Nanobody design against a MobA/VirD2-like nuclease domain

The target was a MobA/VirD2-like nuclease domain-containing protein from Pseudomonadota, possibly one domain of a longer chain. Its site combined helical surface, an exposed strand and nearby loops. All structures and binding outcomes here came from computation, not experiment.

Target sequence: MILKGSQRGGAKQLARHLLNTAENEHVHVHELRGFMADDLEAAFQEAYAVSRGTRARQFLFSLSMNPPLQENVPTHTFEMAIEAVEQKLGLDGQPRAVVFHEKEGRRHAHVVWSRIDT

Starting nanobody: QVQLQESGGGLVQPGGSLRLSCAASGSTYSIYYMGWYRQAPGKQREQVATITNSGDEYYADSVKGRFTISRDNAKNTVYLQMNSLKPEDTAVYYCNALVRDSSRDYYRSWGQGTQVTVSS

Modelled complex:
Amino acid sequence: MILKGSQRGGAKQLARHLLNTAENEHVHVHELRGFMADDLEAAFQEAYAVSRGTRARQFLFSLSMNPPLQENVPTHTFEMAIEAVEQKLGLDGQPRAVVFHEKEGRRHAHVVWSRIDT
Amino acid sequence: QVQLQESGGGLVQPGGSLRLSCAASGSTYSIYYMGWYRQAPGKQREQVATITNSGDEYYADSVKGRFTISRDNAKNTVYLQMNSLKPEDTAVYYCNALVRDSSRDYYRSWGQGTQVTVSS
Repeated sequence: MILKGSQRGGAKQLARHLLNTAENEHVHVHELRGFMADDLEAAFQEAYAVSRGTRARQFLFSLSMNPPLQENVPTHTFEMAIEAVEQKLGLDGQPRAVVFHEKEGRRHAHVVWSRIDT
Repeated sequence: QVQLQESGGGLVQPGGSLRLSCAASGSTYSIYYMGWYRQAPGKQREQVATITNSGDEYYADSVKGRFTISRDNAKNTVYLQMNSLKPEDTAVYYCNALVRDSSRDYYRSWGQGTQVTVSS
């Protein structure tokens, strides 16, 4: 499984990127943990609003999880990997979003954590 | 269950203009964005322009300054004003919508396409 992480600012831009990729047939917001909002863009704007009470400009951490073409990864396996990375990065308990992208039965995941302690 | 109907394609000379329209029907949920893609023979489908329900616009570099996207949210209709058309704009133009089925699920819907031909 290929993992790519980056620190991010720009809540609206990241949410649109996660929702609006031309190659995906279905986008599923699997989890919005620790947000009051019930949709992805509002959740990231909520994190932005919290960040304004801090000095952090890159207030989100984004992780892409792309399994090999030959593997059909079940949801539970993604969740176990997310928990492992979360603990290694010290992001346990932080607000997070988990989004699945699907085309032709293949899935990959994007995970976004707020980096702002509240 | 969103159905997209394109109109406004046709034959036009270089430097001419066309206006494409796409009406969405059958939606019981919000449409997050609408837009236009195009596919020339032997090429991959490419994004031309999109607009969100809040009015944020994107344009491919090849059409910036020549094409303008607009949206009527009350009618669930998107328009593409195409000016200064060039032969390389010749393609089938597809309407596209990202449909919000619930707070958690988004599905892509496509129209059948309308032919735009720019030829002298």

Numbering is sequential along each chain, with no antibody scheme. The binder's CDR1 and CDR2 faced target residues K12, R16, L19, N20 and E41. Its CDR3 ran along the target strand from E25 to V29, reaching the loop around A22 at one end and D38 at the other. Each mutant was built on the baseline, the best design up to that point, and compared with it.

Mutant 1. Changing Y to E at position 107 and R to Q at position 108, both in CDR3, lowered predicted affinity. Y107 had rested on target H26, while R108 had bonded to the target backbone at T21, N24 and E25. The mutant could not be placed reliably, so its contacts were unknown. A new acid near target E25 may have been unfavorable. The starting design remained the baseline.

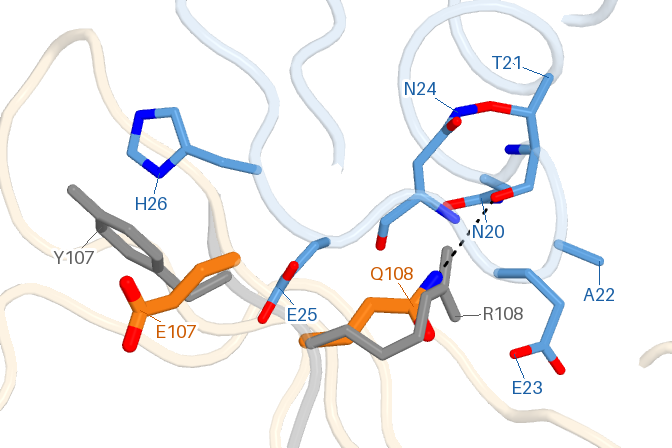
Y to E at 107 and R to Q at 108 beside target N20 to H26, with old side chains in gray, new ones in orange and target residues in blue. Dashes in these pictures mark polar contacts in a single prediction; the text follows the consensus of the predictions, so the two can differ.

Mutant 2. With Y to E at position 33 in CDR1 and T to W at position 52 in CDR2, the binder was more likely to bind, by the model. T52 had only grazed target R16, whereas W52 packed against it, as did binder Y32. An indole offers arginine a broad, electron-rich face, which plausibly outweighed the loss of Y33's hold on target N20 and of binder contacts with A22, H26 and D38. E33 found no steady partner. Both changes entered the baseline.

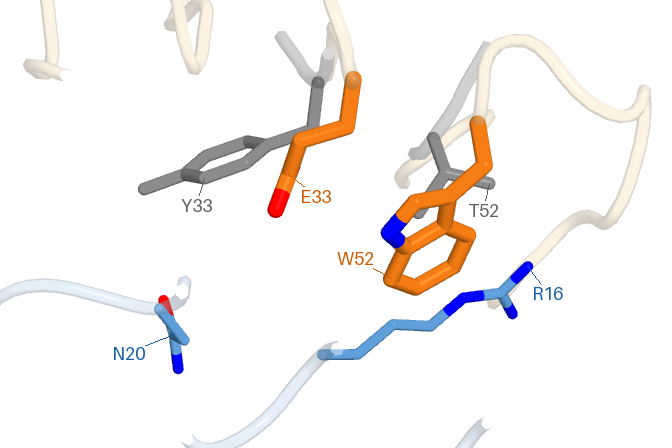
Y to E at 33 and T to W at 52, with target R16 and N20.

Mutant 3. Predicted affinity was much lower after W to M at position 52 and Y to R at position 106 in CDR3. W52 had covered target R16, and Y106 had packed on L19 while pairing its backbone with V27. No dependable pose emerged. Losing both rings, and bringing a charge toward leucine, could explain this. The baseline stood.

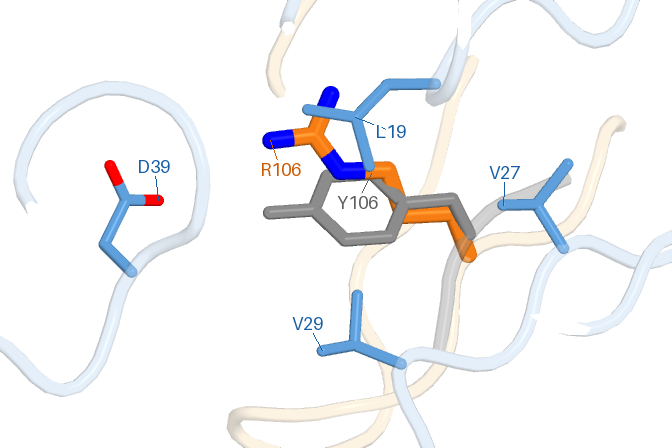
Y to R at 106, with target L19, V27, V29 and D39.

Mutant 4. Three CDR3 changes, L to F at position 98, R to L at position 100 and Y to F at position 106, were expected to hurt badly. L98 and Y106 had both lain against target L19, and R100 had bonded to the D38 backbone and formed a salt bridge with D39. The model found no convincing pose. Crowding around L19 was one possible cause, but the changes could not be separated, and none was kept.

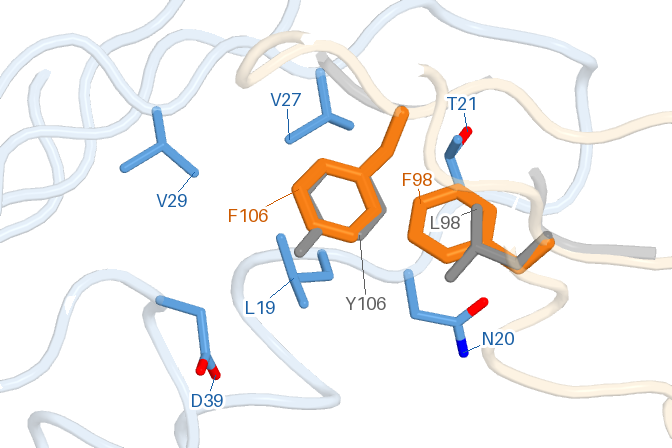
L to F at 98 and Y to F at 106, near target L19, N20, V27 and V29.

Mutant 5. D to E at position 56 in CDR2, R to F at position 104 and Y to W at position 106 made the binder far less likely to bind, by the model. D56 had formed salt bridges with target K12 and R16, while R104 and Y106 had paired with the strand at V29 and V27. The new pose was too uncertain to read. A longer acid and bulkier rings may have fitted these positions poorly. The baseline was unchanged.

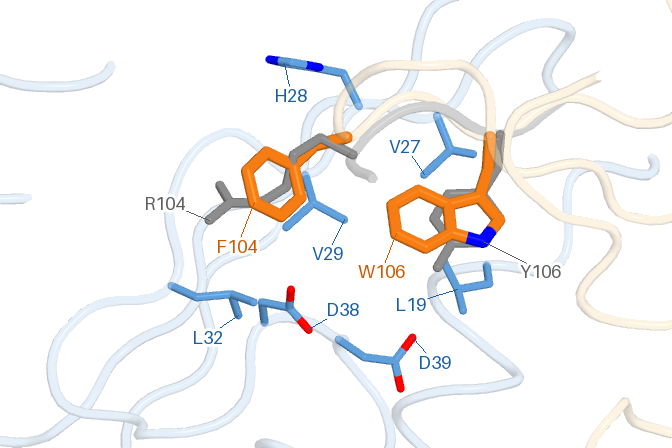
R to F at 104 and Y to W at 106, with target L19, V27 to V29, L32 and D38.

Mutant 6. For W to R at position 52 and Y to S at position 107, predicted affinity was lower. R52 gained a salt bridge with target E41 but put its positive charge close to R16, where tryptophan had packed. Binder E33 and Y58 picked up R16, while Y32 lost R16, L19 and E41. S107, like the tyrosine, scarcely reached the target. Charge repulsion and the loss of Y32's contacts probably outweighed the gains, and both changes were dropped.

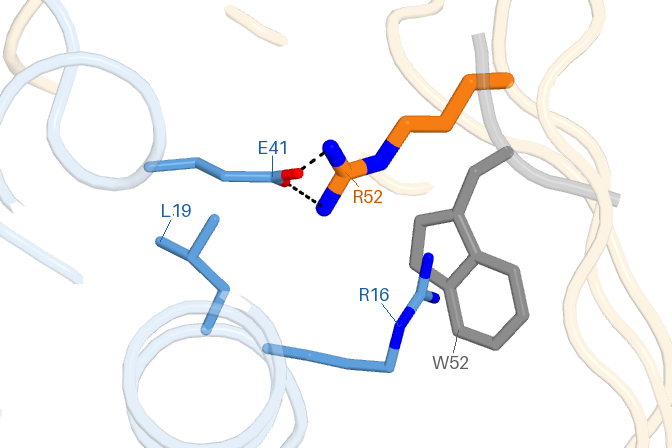
W to R at 52, with target R16, L19 and E41.

Mutant 7. E to I at position 57 in CDR2, Y to T at position 107 and R to Q at position 108 were together expected to help. In the baseline, R108 had bonded to target N20 and the T21 backbone. Q108 kept N20, packed on A22, bonded to the N24 backbone and paired its own backbone with E25. A shorter, neutral amide seemed to suit this loop. Binder E33 also engaged N20 and Y37 regained A22, although Y32 let go of R16. I57 had no steady contact and T107 only brushed the strand. All three changes were carried forward, casting suspicion on E107 in mutant 1, though its background differed.

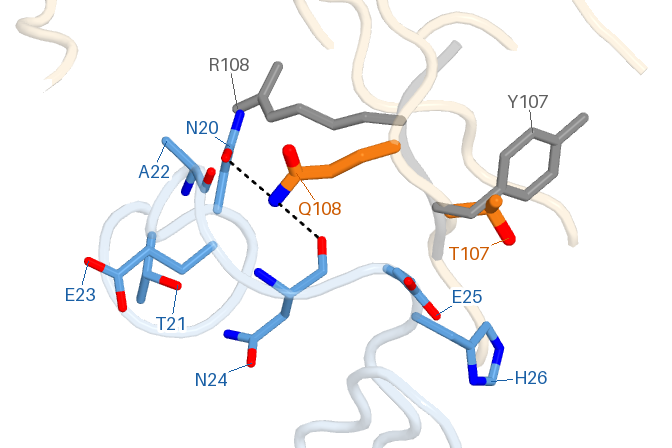
Y to T at 107 and R to Q at 108, along target N20 to H26.

Mutant 8. Changing W to K at position 52 and Q to M at position 108 cut predicted affinity sharply. No reliable pose replaced W52's packing on target R16 or Q108's bonds around N20 to E25. Lysine would be expected to repel R16, and methionine lacks glutamine's hydrogen-bonding amide, so either could have contributed. Neither was retained.

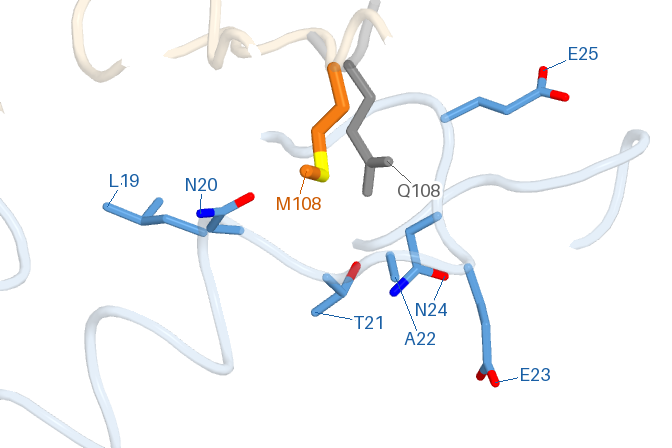
Q to M at 108, beside target L19 to E25.

Mutant 9. The binder was less likely to bind, by the model, with S to N at position 54 in CDR2, S to T at position 102 and Q to G at position 108. N54 lost serine's hydrogen bond to target R16, and position 102 had no steady contact either way. G108 kept the backbone pairing with E25 but gave up N20, A22 and N24. Binder E33 and N96 also released N20, suggesting that Q108 helped seat its neighbors. The baseline held.

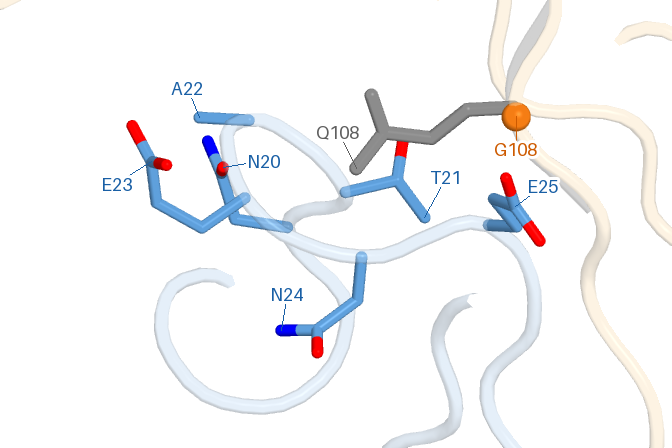
Q to G at 108, beside target N20 to E25.

Mutant 10. E to W at position 33, W to S at position 52 and D to S at position 105 in CDR3 were expected to hurt severely. E33 had held target N20, W52 had covered R16, and D105 had hydrogen-bonded to H26 and H28. With three separate parts of the interface altered and no trustworthy pose, the cause remained open. The mutant was discarded.

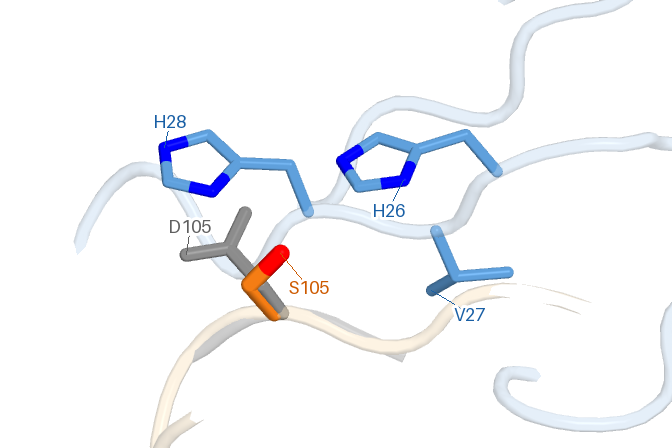
D to S at 105, with target H26, V27 and H28.

Mutant 11. Predicted affinity fell a long way with S to R at position 54, N to Y at position 96 in CDR3 and T to S at position 107. R54 gave up the hydrogen bond to target R16 and made only glancing contact with D39, E41 and A42, perhaps pushed away by like charge. Y96 still bonded to N20, but S107 lost threonine's light touch on the strand, and binder S103 lost the D38 backbone. The baseline stayed.

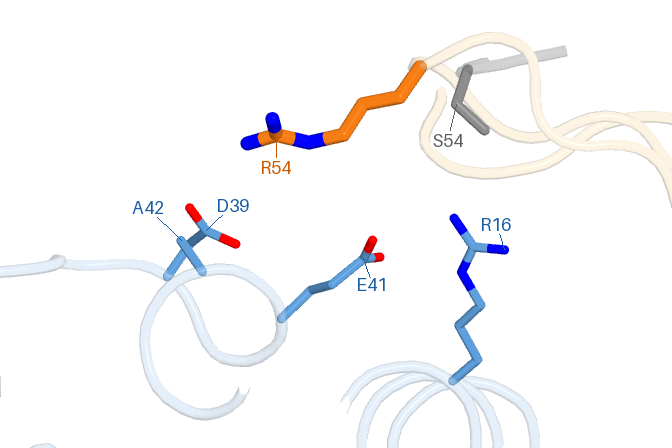
S to R at 54, with target R16, D39, E41 and A42.

Mutant 12. Y to L at position 32 in CDR1, S to I at position 103 and T to N at position 107 gave lower predicted affinity. Binder Y32 had packed on target L19 and hydrogen-bonded to E41, and leucine did neither. I103 still packed on target D38 but lacked serine's hydrogen bonds to it. N107 remained marginal. The two lost hydroxyls, each facing an acid, were a plausible cause. Nothing was carried forward.

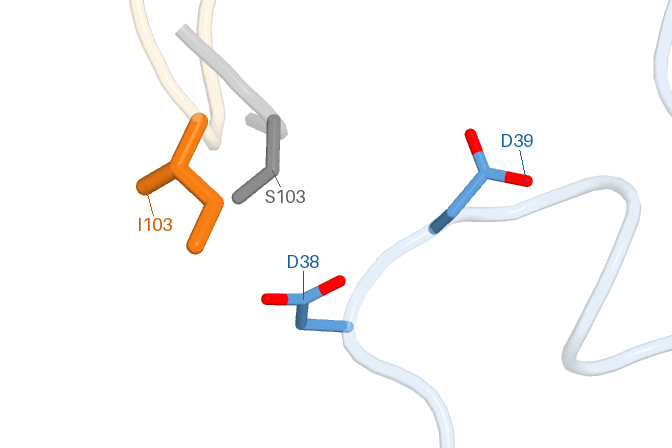
S to I at 103, with target D38 and D39.

Mutant 13. T to I at position 28 in CDR1, with V to T at position 99 and R to N at position 100 in CDR3, raised predicted affinity. None of the new side chains touched the target steadily. R100's salt bridge with target D39 disappeared, as did Q108's bond to N20, while binder S103 gained packing on D39. These contacts did not explain the improvement, though they suggested that the salt bridge was dispensable. This became the baseline.

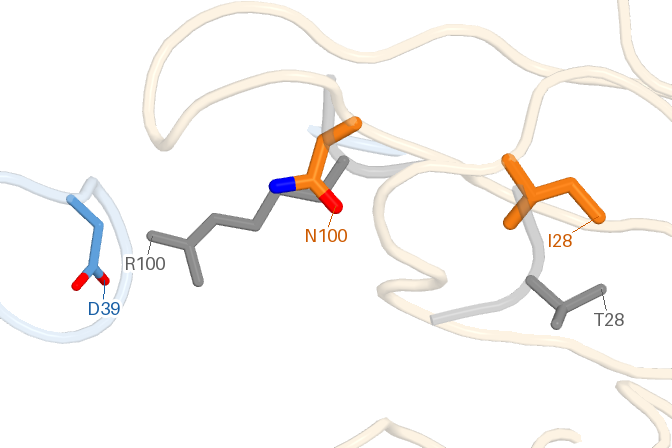
T to I at 28 and R to N at 100, with target D39.

Mutant 14. With S to M at position 54, D to E at position 56 and Y to F at position 106, the binder was much less likely to bind, by the model. S54 and D56 had both held target R16, and Y106 had packed on L19. The complex could not be modelled with confidence. E56 and F106 looked conservative, yet each had now appeared twice in designs without a clear pose, always alongside other changes. The baseline was kept.

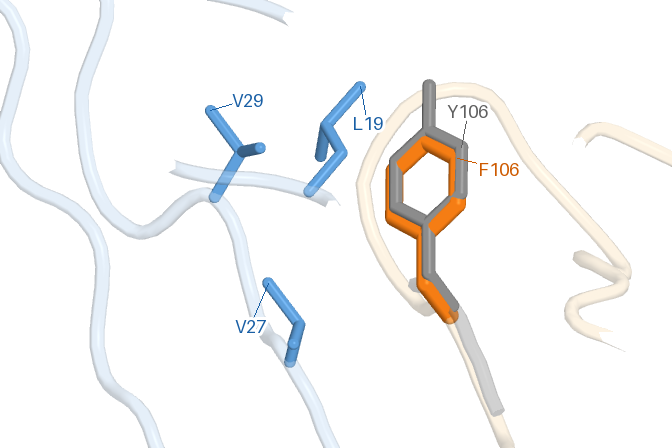
Y to F at 106, with target L19, V27 and V29.

Mutant 15. Y to K at position 32 and W to Y at position 52 were expected to hurt greatly. K32 traded packing on target L19 and the bond to E41 for a salt bridge with D39. Y52 still packed on R16, but binder S54 lost its bond there and Q108 left A22. As in mutant 6, a new salt bridge apparently could not replace Y32's contacts, and the smaller ring at 52 may have added to the cost. Both changes were rejected.

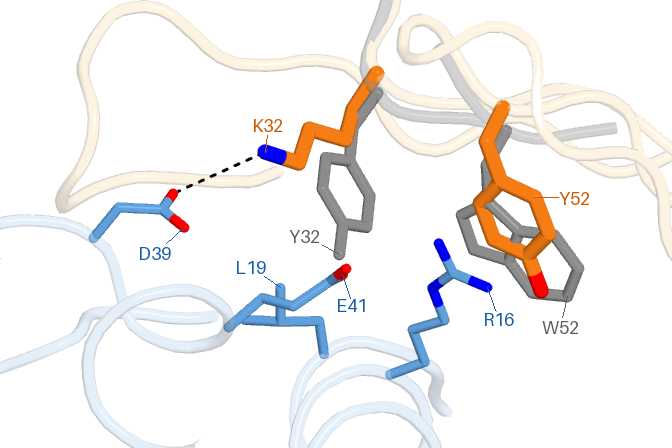
Y to K at 32 and W to Y at 52, with target R16, L19, D39 and E41.

Mutant 16. Predicted affinity was far lower for R to Y at position 104, T to H at position 107 and Q to R at position 108. Y104 kept its hold on target V29 but lost target L32 and the salt bridge with D38. H107 packed on H26 without the hydrogen bond that threonine made in this baseline. R108 returned to N20 and T21, abandoning A22, N24 and E25. Both ends of the paired segment thus appeared to loosen, and the baseline remained.

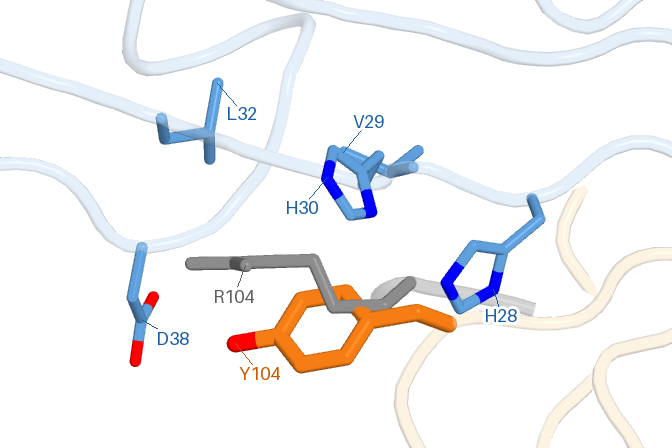
R to Y at 104, with target H28 to H30, L32 and D38.

Mutant 17. Changing Y to V at position 106 and T to S at position 107 left the binder far less likely to bind, by the model. V106 still packed on target L19 and paired with V27, which it now also packed against, but S107 lost H26. The whole pose shifted: binder Y29 and Y32 moved onto target D38 and D39, while the bonds to E41 and N20 from Y32 and E33 were lost. Tyrosine's bulk may have set the binder's angle. Neither change was kept.

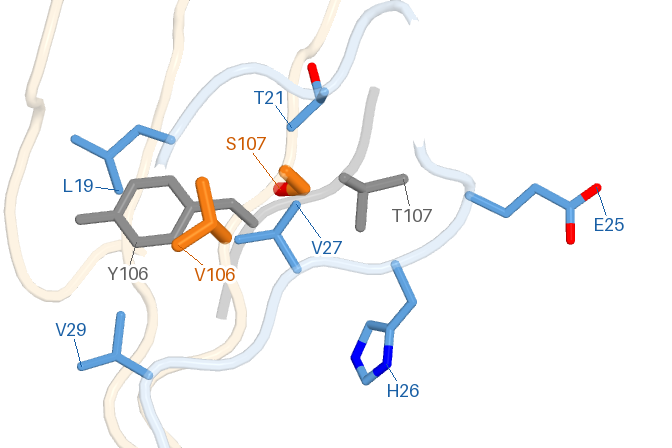
Y to V at 106 and T to S at 107, with target L19, T21, E25 to V27 and V29.

The best design was mutant 13, which also carried the changes from mutants 2 and 7. Its predicted affinity was much higher than the starting design's, and its interface was modelled with confidence.

Final nanobody: QVQLQESGGGLVQPGGSLRLSCAASGSIYSIYEMGWYRQAPGKQREQVATIWNSGDIYYADSVKGRFTISRDNAKNTVYLQMNSLKPEDTAVYYCNALTNDSSRDYTQSWGQGTQVTVSS

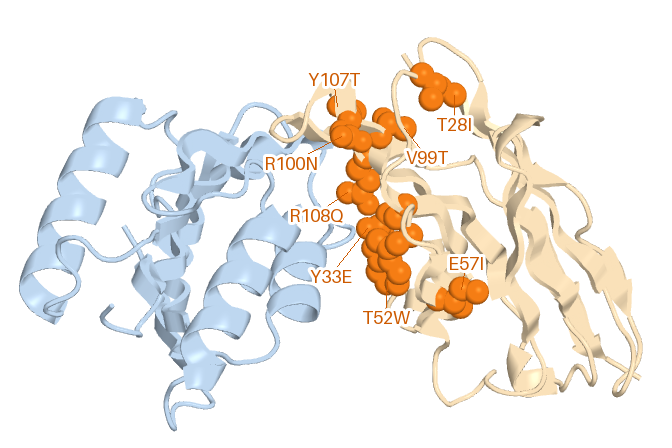
The whole final complex, with the target in pale blue, the binder in pale orange and side chains that differ from the start as orange spheres.

The predictions favored a CDR3 whose backbone paired with target V29, V27 and E25 through binder positions 104, 106 and 108. Along it, they favored a small hydroxyl at 103 and arginine at 104 for target D38, aspartate at 105 for H28, threonine at 107 for H26, and glutamine at 108 for the loop around A22. Target L19 was best covered by binder Y32, L98 and Y106, with Y32 also bonding to E41. Target R16 was best served by tryptophan at 52, serine at 54 and aspartate at 56, which also reached K12, while polar side chains at 33 and 96 held N20.

The predictions disfavored positive charge beside R16, replacing Y32 or Y106, and trading packing for salt bridges with D39 or E41. Because every mutant combined changes, these preferences for single positions remained inferences.